# A nanobody against an Aeromonas AfaD family invasin

The starting design was a nanobody that lay with its first binding loop, CDR1, along a strand of an AfaD family invasin from Aeromonas. All structures and outcomes here are model predictions, and experiments might show otherwise.

Target: MAQLESPRVQDGHLLGRGRVMCGADHARFRVWMAPEYLAPDQQSYILTLVESQQARLQIRLQGHGWQKALPSESGIVRSGSESSAVFDIVAHGEQQILPGIYRLRVSGTCL

Starting binder: EVQLVESGGGVVQPGGSLRLSCVASRIIEIIVTMAWYRQTPGNQRDWLATISIVGDATYADSVKGRFTVSRDNAKNTVYLQMNSLRPEDTALYYCRDYFGRYWGQGTLVTVSS

Co-folded model of the target and the binder:
Amino acid sequence: MAQLESPRVQDGHLLGRGRVMCGADHARFRVWMAPEYLAPDQQSYILTLVESQQARLQIRLQGHGWQKALPSESGIVRSGSESSAVFDIVAHGEQQILPGIYRLRVSGTCL
Amino acid sequence: EVQLVESGGGVVQPGGSLRLSCVASRIIEIIVTMAWYRQTPGNQRDWLATISIVGDATYADSVKGRFTVSRDNAKNTVYLQMNSLRPEDTALYYCRDYFGRYWGQGTLVTVSS
């Protein structure tokens, strides 16, 4: 009953996967979320429950081949010229998650 | 508003198997706890199974041992594997956020000889 209502996730637990698409020539991908979602550590993001502003879920973006963007930028970058690249959405730190839906708005670009 | 799409329903003979899928739409959505339900005409929807973001699952007694719920967070998809199907399993099947209130179109499963 309690575990079903508020599951506990460990740091790095895979929560979902996204994809950025590119239609033009490029050498890199960058994905990020808007600065208002950044956690104080500048390395992760805080999501809120769709139906409630008080429930929070801290996540980070990562994945094989992705690296942290420059300090003047937020998000992650990955070298490559493929038409698309996948990235992982993982729990940032151990936390208990209130049930419901947490929605991400991820921006992406090709450089 | 969350749009979940059920699929995989069809017509099978008694004793057969089907695998249903439940996928979130285009927006990246992290749905912490997903559940499967079914409904026959004139009746309320019956809860069948629930699965959390970490894979913990619970089942209604009526399907325990025959149905298995699983999820693949990389694909934002939840599955219901249905084995040893019986005519009384004929119903519209729905997935939903367990604590939510919005229903999709469902996917029809018909078990008949």
């Amino acid at each position: 009953m309690a575990q079903l209502e508020s599951p506990r996730v460990q740091d790095g637990h895979l929560l979902g996967r996204g994809r950025v698409m590119c239609g033009a020539d490029h050498a890199r991908f960058r994905v990020w979320m808007a600065p208002e979602y950044l956690a104080p550590d500048q390395q992760s993001y805080i999501l809120t429950l769709v139906e409630s502003q008080q429930a929070r879920l801290q996540i980070r973006l990562q994945g094989h081949g992705w690296q942290k963007a420059l300090p003047s930028e937020s998000g992650i970058v990955r070298s490559g010229s493929e038409s698309s690249a996948v990235f992982d959405i993982v729990a940032h730190g151990e936390q208990q998650i209130l049930p419901g839906i947490y929605r991400l708005r991820v921006s992406g670009t090709c450089l | 508003e969350v749009q979940l799409v059920e699929s995989g329903g069809g017509v099978v003979q008694p004793g057969g198997s089907l695998r249903l899928s439940c996928v979130a739409s285009r927006i990246i959505e992290i749905i912490v706890t997903m559940a499967w339900y079914r409904q026959t005409p004139g009746n309320q929807r019956d809860w069948l199974a629930t699965i959390s973001i970490v894979g913990d699952a619970t089942y209604a007694d009526s399907v325990k041992g025959r149905f298995t719920v699983s999820r693949d967070n990389a694909k934002n998809t939840v599955y219901l594997q249905m084995n040893s199907l019986r005519p009384e399993d004929t119903a519209l099947y729905y997935c939903r956020d367990y604590f939510g209130r919005y229903w999709g179109q469902g996917t029809l499963v018909t078990v008949s000889s």

Numbering is sequential along each chain and follows no antibody scheme. Binder Ile28, Ile30 and Val32 formed backbone hydrogen bonds with target Leu104, Tyr102 and Gly100, respectively, while their side chains met hydrophobic surface. Binder Glu29 made a salt bridge with target Arg103. CDR2 covered the target's Pro7, Val9, His13 and Leu15, and CDR3 reached its Pro99.

## CDR1 along the target strand

With Ile27→Thr, predicted binding was improved. Isoleucine had rested against target Arg103, whereas threonine made no lasting contact, so a small polar residue may have suited this edge better. This design became the current lead.

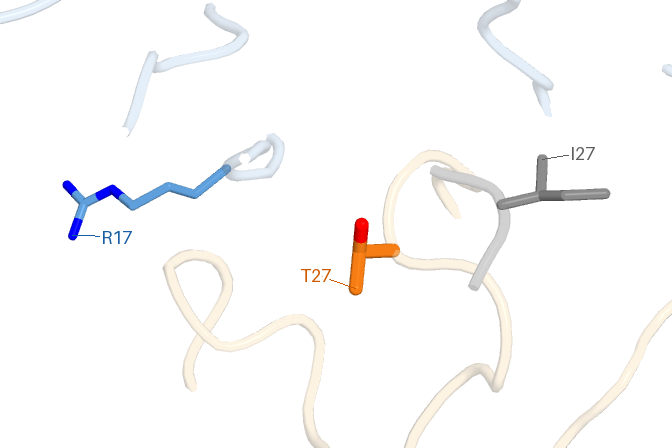
Ile27→Thr near target Arg17, with the old binder laid onto the new pose, the old side chain gray, the new one orange and target residues blue. Dashes in these pictures mark polar contacts in a single prediction; the text counts only contacts that most of the models share.

The Ile30→Phe design ranked far worse than the current lead. Isoleucine had nestled among target Leu15, Leu57 and Leu104, and the variant could not be placed reliably. A rigid ring was probably too bulky for that space.

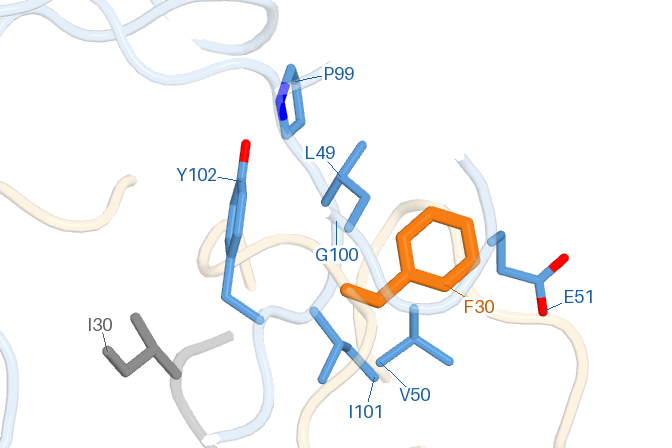
Ile30→Phe laid onto the earlier pose, near target Gly100, Ile101 and Tyr102.

Together, Ile31→Trp and Val32→Asp greatly reduced predicted binding. The binder adopted a different pose, with position 31 moving from target Ile101 to Leu15, Leu47, Ile89 and Leu104. Valine had fitted among target Pro7, Ile97, Pro99 and Tyr102, but aspartate only grazed Leu15 and lacked the backbone bond. The cost of burying a charge could explain this, as could tryptophan's bulk.

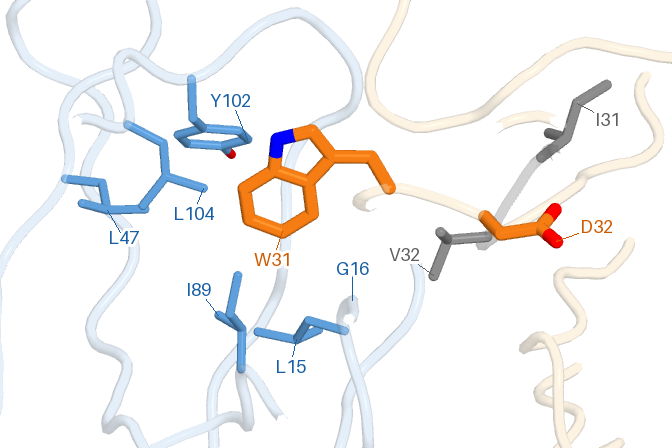
Ile31→Trp and Val32→Asp near target Leu15, Leu47, Ile89 and Leu104, with the old binder laid onto the new pose.

Ile31→Phe was expected to give a much weaker binder. Isoleucine had leaned on target Ile101, and no dependable pose emerged with phenylalanine. Branching close to the backbone favors an extended chain, which may have helped isoleucine sustain the pairing.

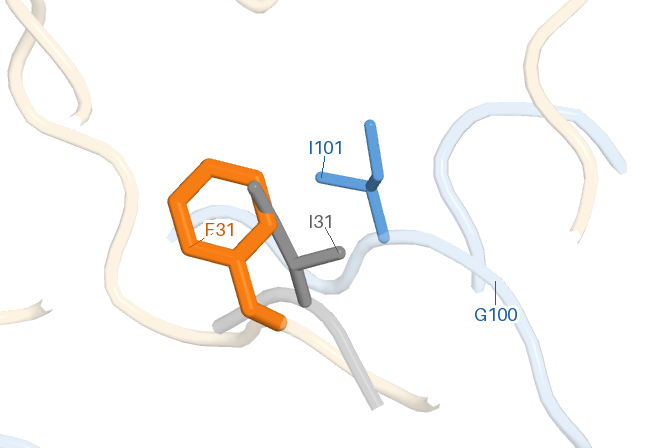
Ile31→Phe laid onto the earlier pose, beside target Gly100 and Ile101.

## CDR2 beside target Pro7

The design with Ile53→Leu ranked worse. Leucine still touched target Leu15 but lost the contact with Pro7 and the backbone hydrogen bond to His13. Since the two side chains are isomers, shape appeared to matter here.

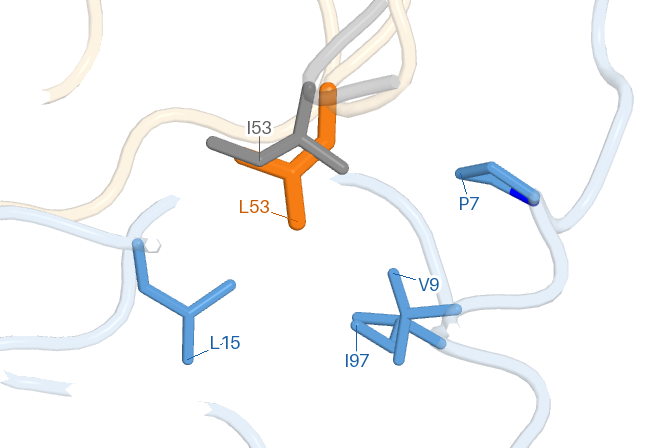
Ile53→Leu among target Pro7, Val9, Leu15 and Ile97.

Ser52→Pro was far inferior by the score. Serine had sat against target Pro7, while the variant's placement was uncertain. Proline restricts the backbone and removes an amide hydrogen, either of which could have distorted CDR2.

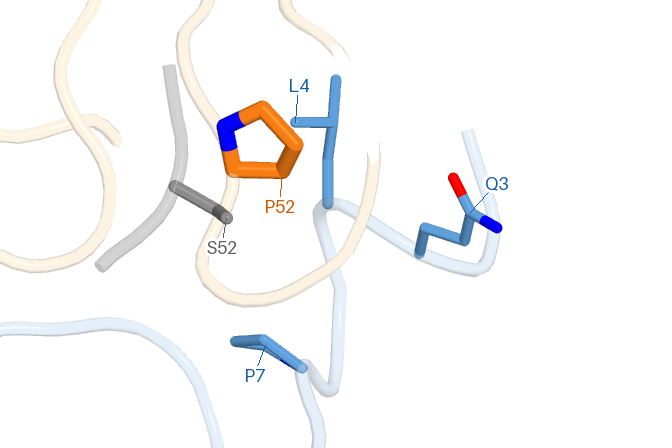
Ser52→Pro laid onto the earlier pose, near target Gln3, Leu4 and Pro7.

## The flanks of the paired strand

Combining Ile28→Thr with Phe99→Met improved predicted binding. Threonine kept the backbone bond to target Leu104 but gave up packing against it. Phenylalanine had touched target Glu5 and Pro99, whereas methionine reached Leu4, Pro99 and Gly100. Elsewhere, binder Ile53 lost touch with target Pro7. Flexible methionine may have followed the surface better, though neither edit was tested alone. Both joined Thr27 in the current lead.

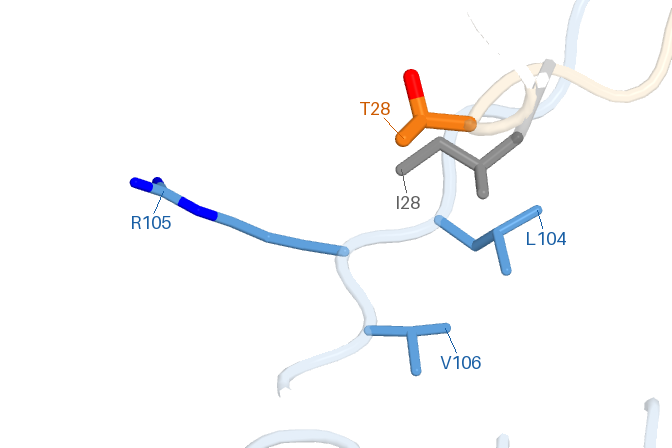
Ile28→Thr beside target Leu104, Arg105 and Val106.

A design pairing Thr33→Ser with Ile53→Leu ranked far worse. Position 33 only brushed the target before and after, while Leu53 again lacked the bond to target His13. Binder Ile30 and Met99 lost their respective contacts with target Leu104 and Pro99, although new ones formed with target Gly100 and Met1. Given its earlier result, leucine probably contributed to the decline.

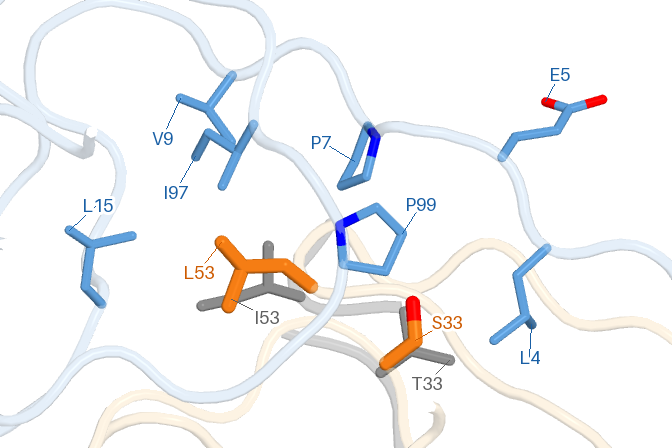
Thr33→Ser and Ile53→Leu with target Leu4, Pro7, Leu15 and Pro99.

After Thr28→Ile and Tyr98→Trp, predicted binding was essentially unchanged. Position 28 kept its backbone bond to target Leu104, which needs no particular side chain, and tryptophan lost tyrosine's contact with target Leu4. The effects may have been small or may have cancelled, and neither edit was kept.

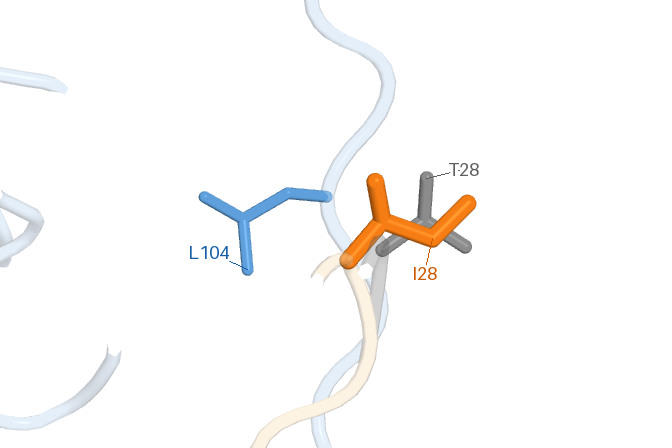
Thr28→Ile beside target Leu104.

## The target loops around Val9 and Pro99

Val54→Asn with Arg101→Tyr was expected to make a much weaker binder. Valine had covered target Pro7, Val9 and His13, while binder Arg101 had no persistent partner. The variant had no reliable pose. A polar amide may have suited the largely nonpolar patch poorly, but the edits were not separated.

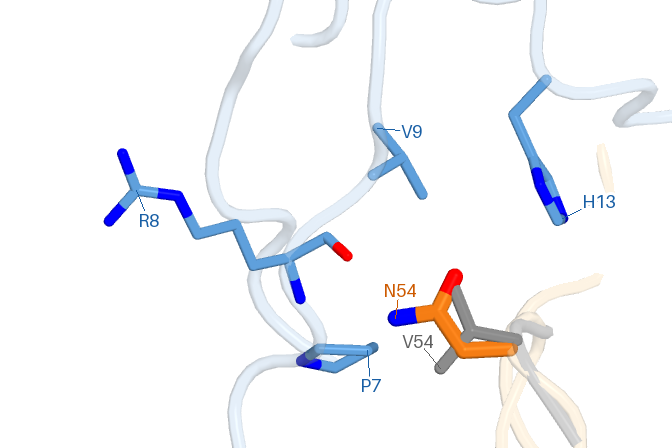
Val54→Asn laid onto the earlier pose, near target Pro7, Arg8, Val9 and His13.

Predicted binding was sharply reduced by Ile53→Arg. Isoleucine had lain against target Leu15 with its backbone bonded to His13, and no convincing arrangement was found for arginine. Its length and charge were probably hard to accommodate there.

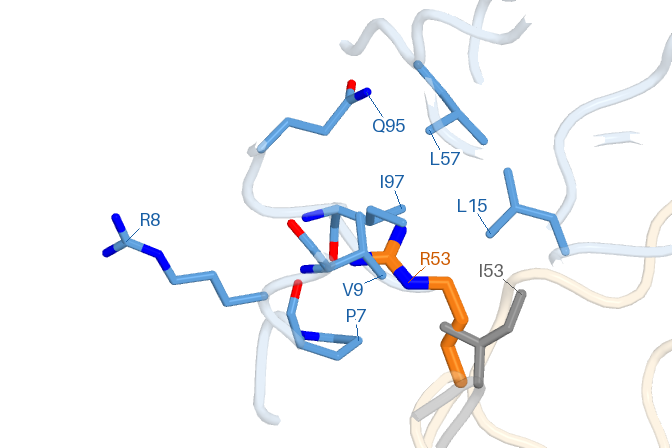
Ile53→Arg laid onto the earlier pose, among target Val9, Leu15, Leu57 and Ile97.

The Val54→Leu design was inferior by the score. Leucine retained valine's partners and added target Arg8, and binder Ile53 regained target Pro7. However, binder Ile30 parted from target Leu57, suggesting that extra bulk in CDR2 disturbed the seating of CDR1.

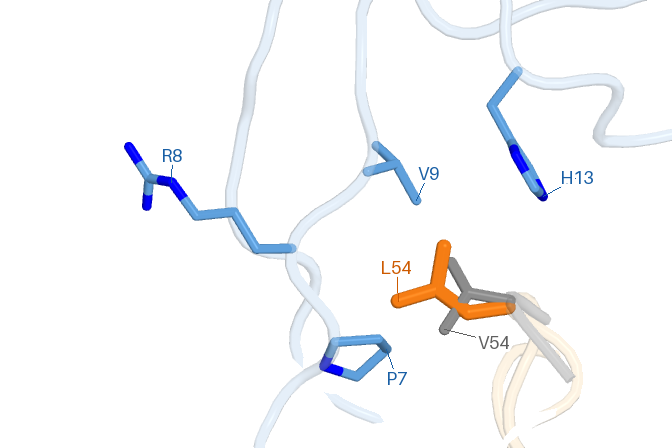
Val54→Leu with target Pro7, Arg8, Val9 and His13.

With Tyr98→Phe and Met99→Phe, the design ranked far worse. Both positions still touched target Leu4, and position 99 kept target Pro99 but lost Gly100. Binder Ile30 also left target Leu57, and binder Asn73 left target Leu15, so the effects of these CDR3 edits seemed to spread across the interface.

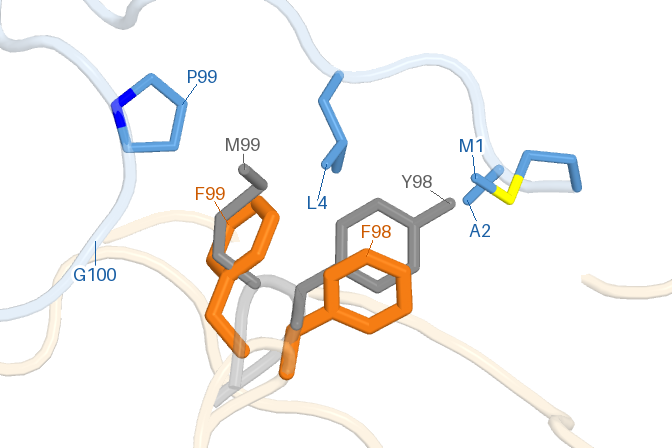
Tyr98→Phe and Met99→Phe near target Leu4, Pro99 and Gly100.

Ile53→Leu, now made alone on the current lead, reduced predicted binding. This time both the bond to target His13 and the contact with Leu15 survived, so the contacts did not explain the result.

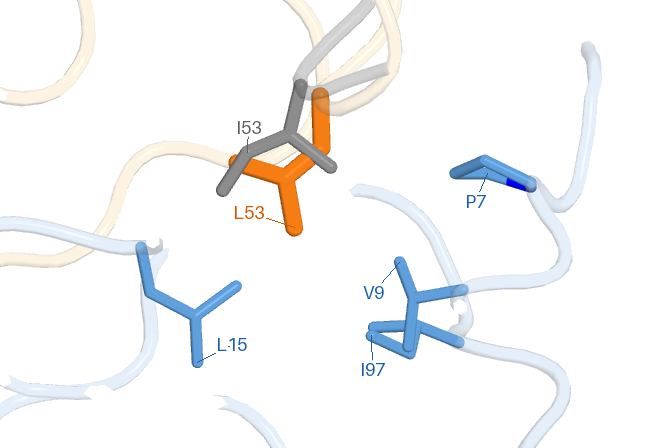
Ile53→Leu near target Pro7, Val9, Leu15 and Ile97.

The combination of Val32→Phe and Met99→Phe was far inferior by the score. Valine had occupied the hollow by target Ile97 and Tyr102, with methionine nearby on target Pro99 and Gly100. The variant could not be positioned with confidence. Crowding at position 32 was plausible, although losing methionine may also have mattered.

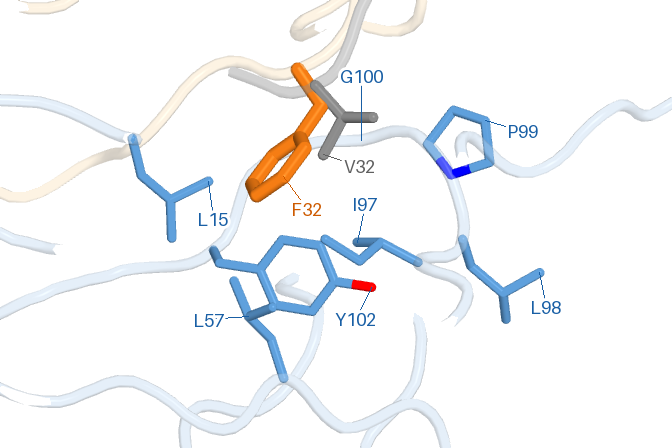
Val32→Phe among target Leu15, Ile97, Pro99 and Tyr102.

A much weaker binder was expected from Ile53→Val with Val54→Thr. The pose shifted, and position 53 kept its bond to target His13 but no longer reached Leu15. Threonine retained only target Val9, and binder Ile30 lost target Leu57. The smaller, more polar pair probably covered the patch too thinly.

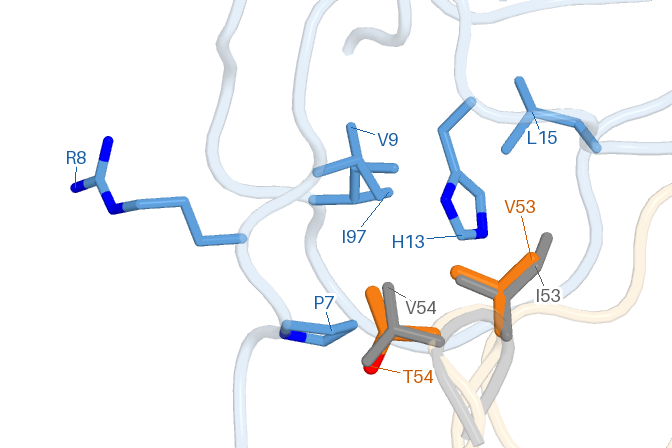
Ile53→Val and Val54→Thr with target Pro7, Val9, His13 and Leu15.

## From target Leu104 across to Pro7

Thr28→Tyr improved predicted binding. Threonine had offered only the backbone bond to target Leu104. Tyrosine preserved it, lay against target Gly18, Phe87, Ile89, Leu104 and Val106, and hydrogen-bonded to the backbone of Arg19. A ring with a polar tip apparently suited this hydrophobic site bordered by accessible backbone. The design became the current lead.

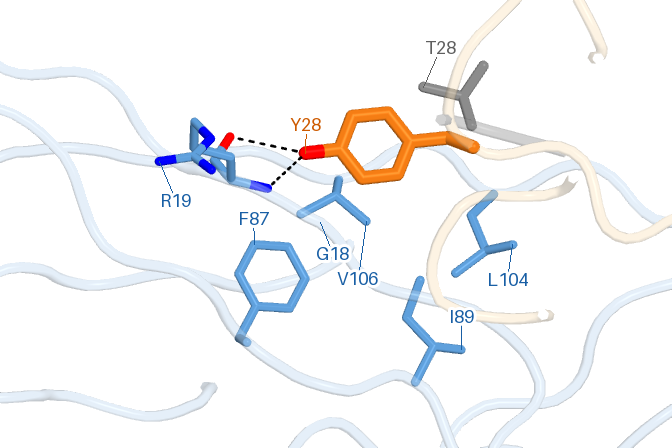
Thr28→Tyr among target Gly18, Arg19, Phe87, Ile89, Leu104 and Val106.

The Ile53→Met design ranked far worse. Methionine maintained the contacts with target His13 and Leu15, yet binder Tyr28 lost target Gly18, Phe87 and the bond to Arg19. An unbranched side chain may have altered how the whole binder sat.

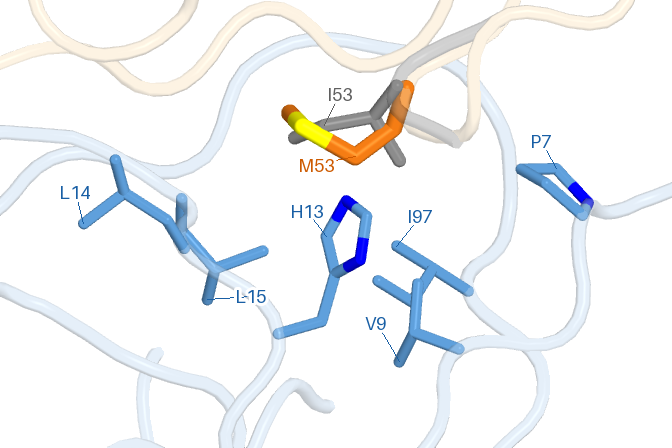
Ile53→Met near target Pro7, Val9, His13 and Leu15.

With Ser52→Gly, predicted binding was reduced. Serine's contact with target Pro7 disappeared and nothing replaced it. Glycine may also have loosened the loop.

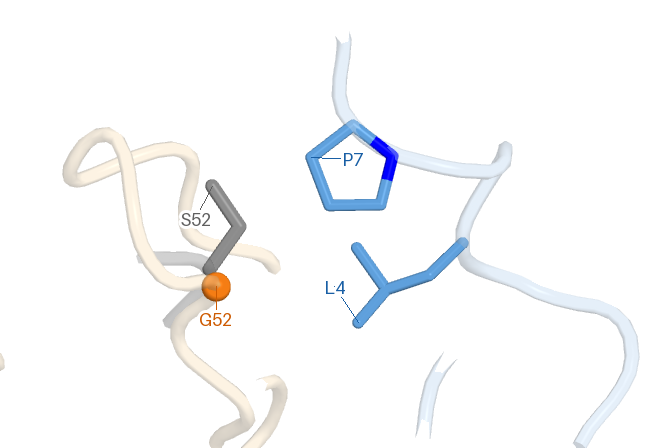
Ser52→Gly beside target Leu4 and Pro7.

## The whole interface

The best design carried Ile27→Thr, Ile28→Tyr and Phe99→Met. It ranked far better than the starting design, and its interface was predicted with confidence.

Final binder: EVQLVESGGGVVQPGGSLRLSCVASRTYEIIVTMAWYRQTPGNQRDWLATISIVGDATYADSVKGRFTVSRDNAKNTVYLQMNSLRPEDTALYYCRDYMGRYWGQGTLVTVSS

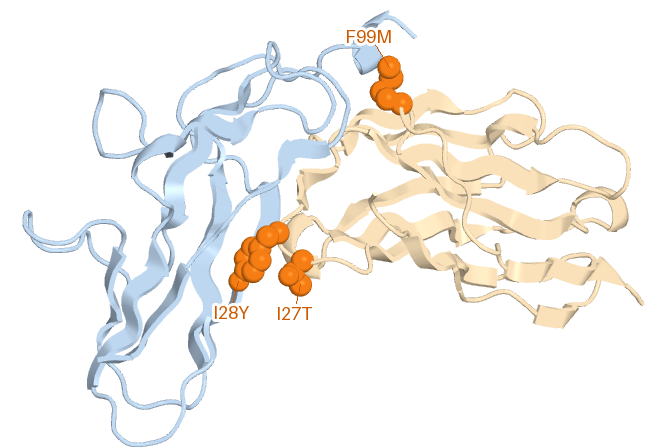
The final complex, with the target pale blue, the binder pale orange and side chains that differ from the start as orange spheres.

The predictions favored a binder whose CDR1 paired with the target backbone through positions 28, 30 and 32, with Glu29 opposite target Arg103. Position 28 had room for tyrosine's ring and hydroxyl, whereas positions 30 to 32 did best with compact, branched hydrophobic residues. Designs with aromatics in that stretch, one of which also had aspartate at 32, fared far worse.

In CDR2, the predictions favored a small serine at 52, isoleucine at 53 and valine at 54. At the margins they favored threonine at 27 and, less certainly, methionine at 99. They argued against proline or glycine at 52 and against changes of size, branching or polarity at 53 and 54, even when these added contacts.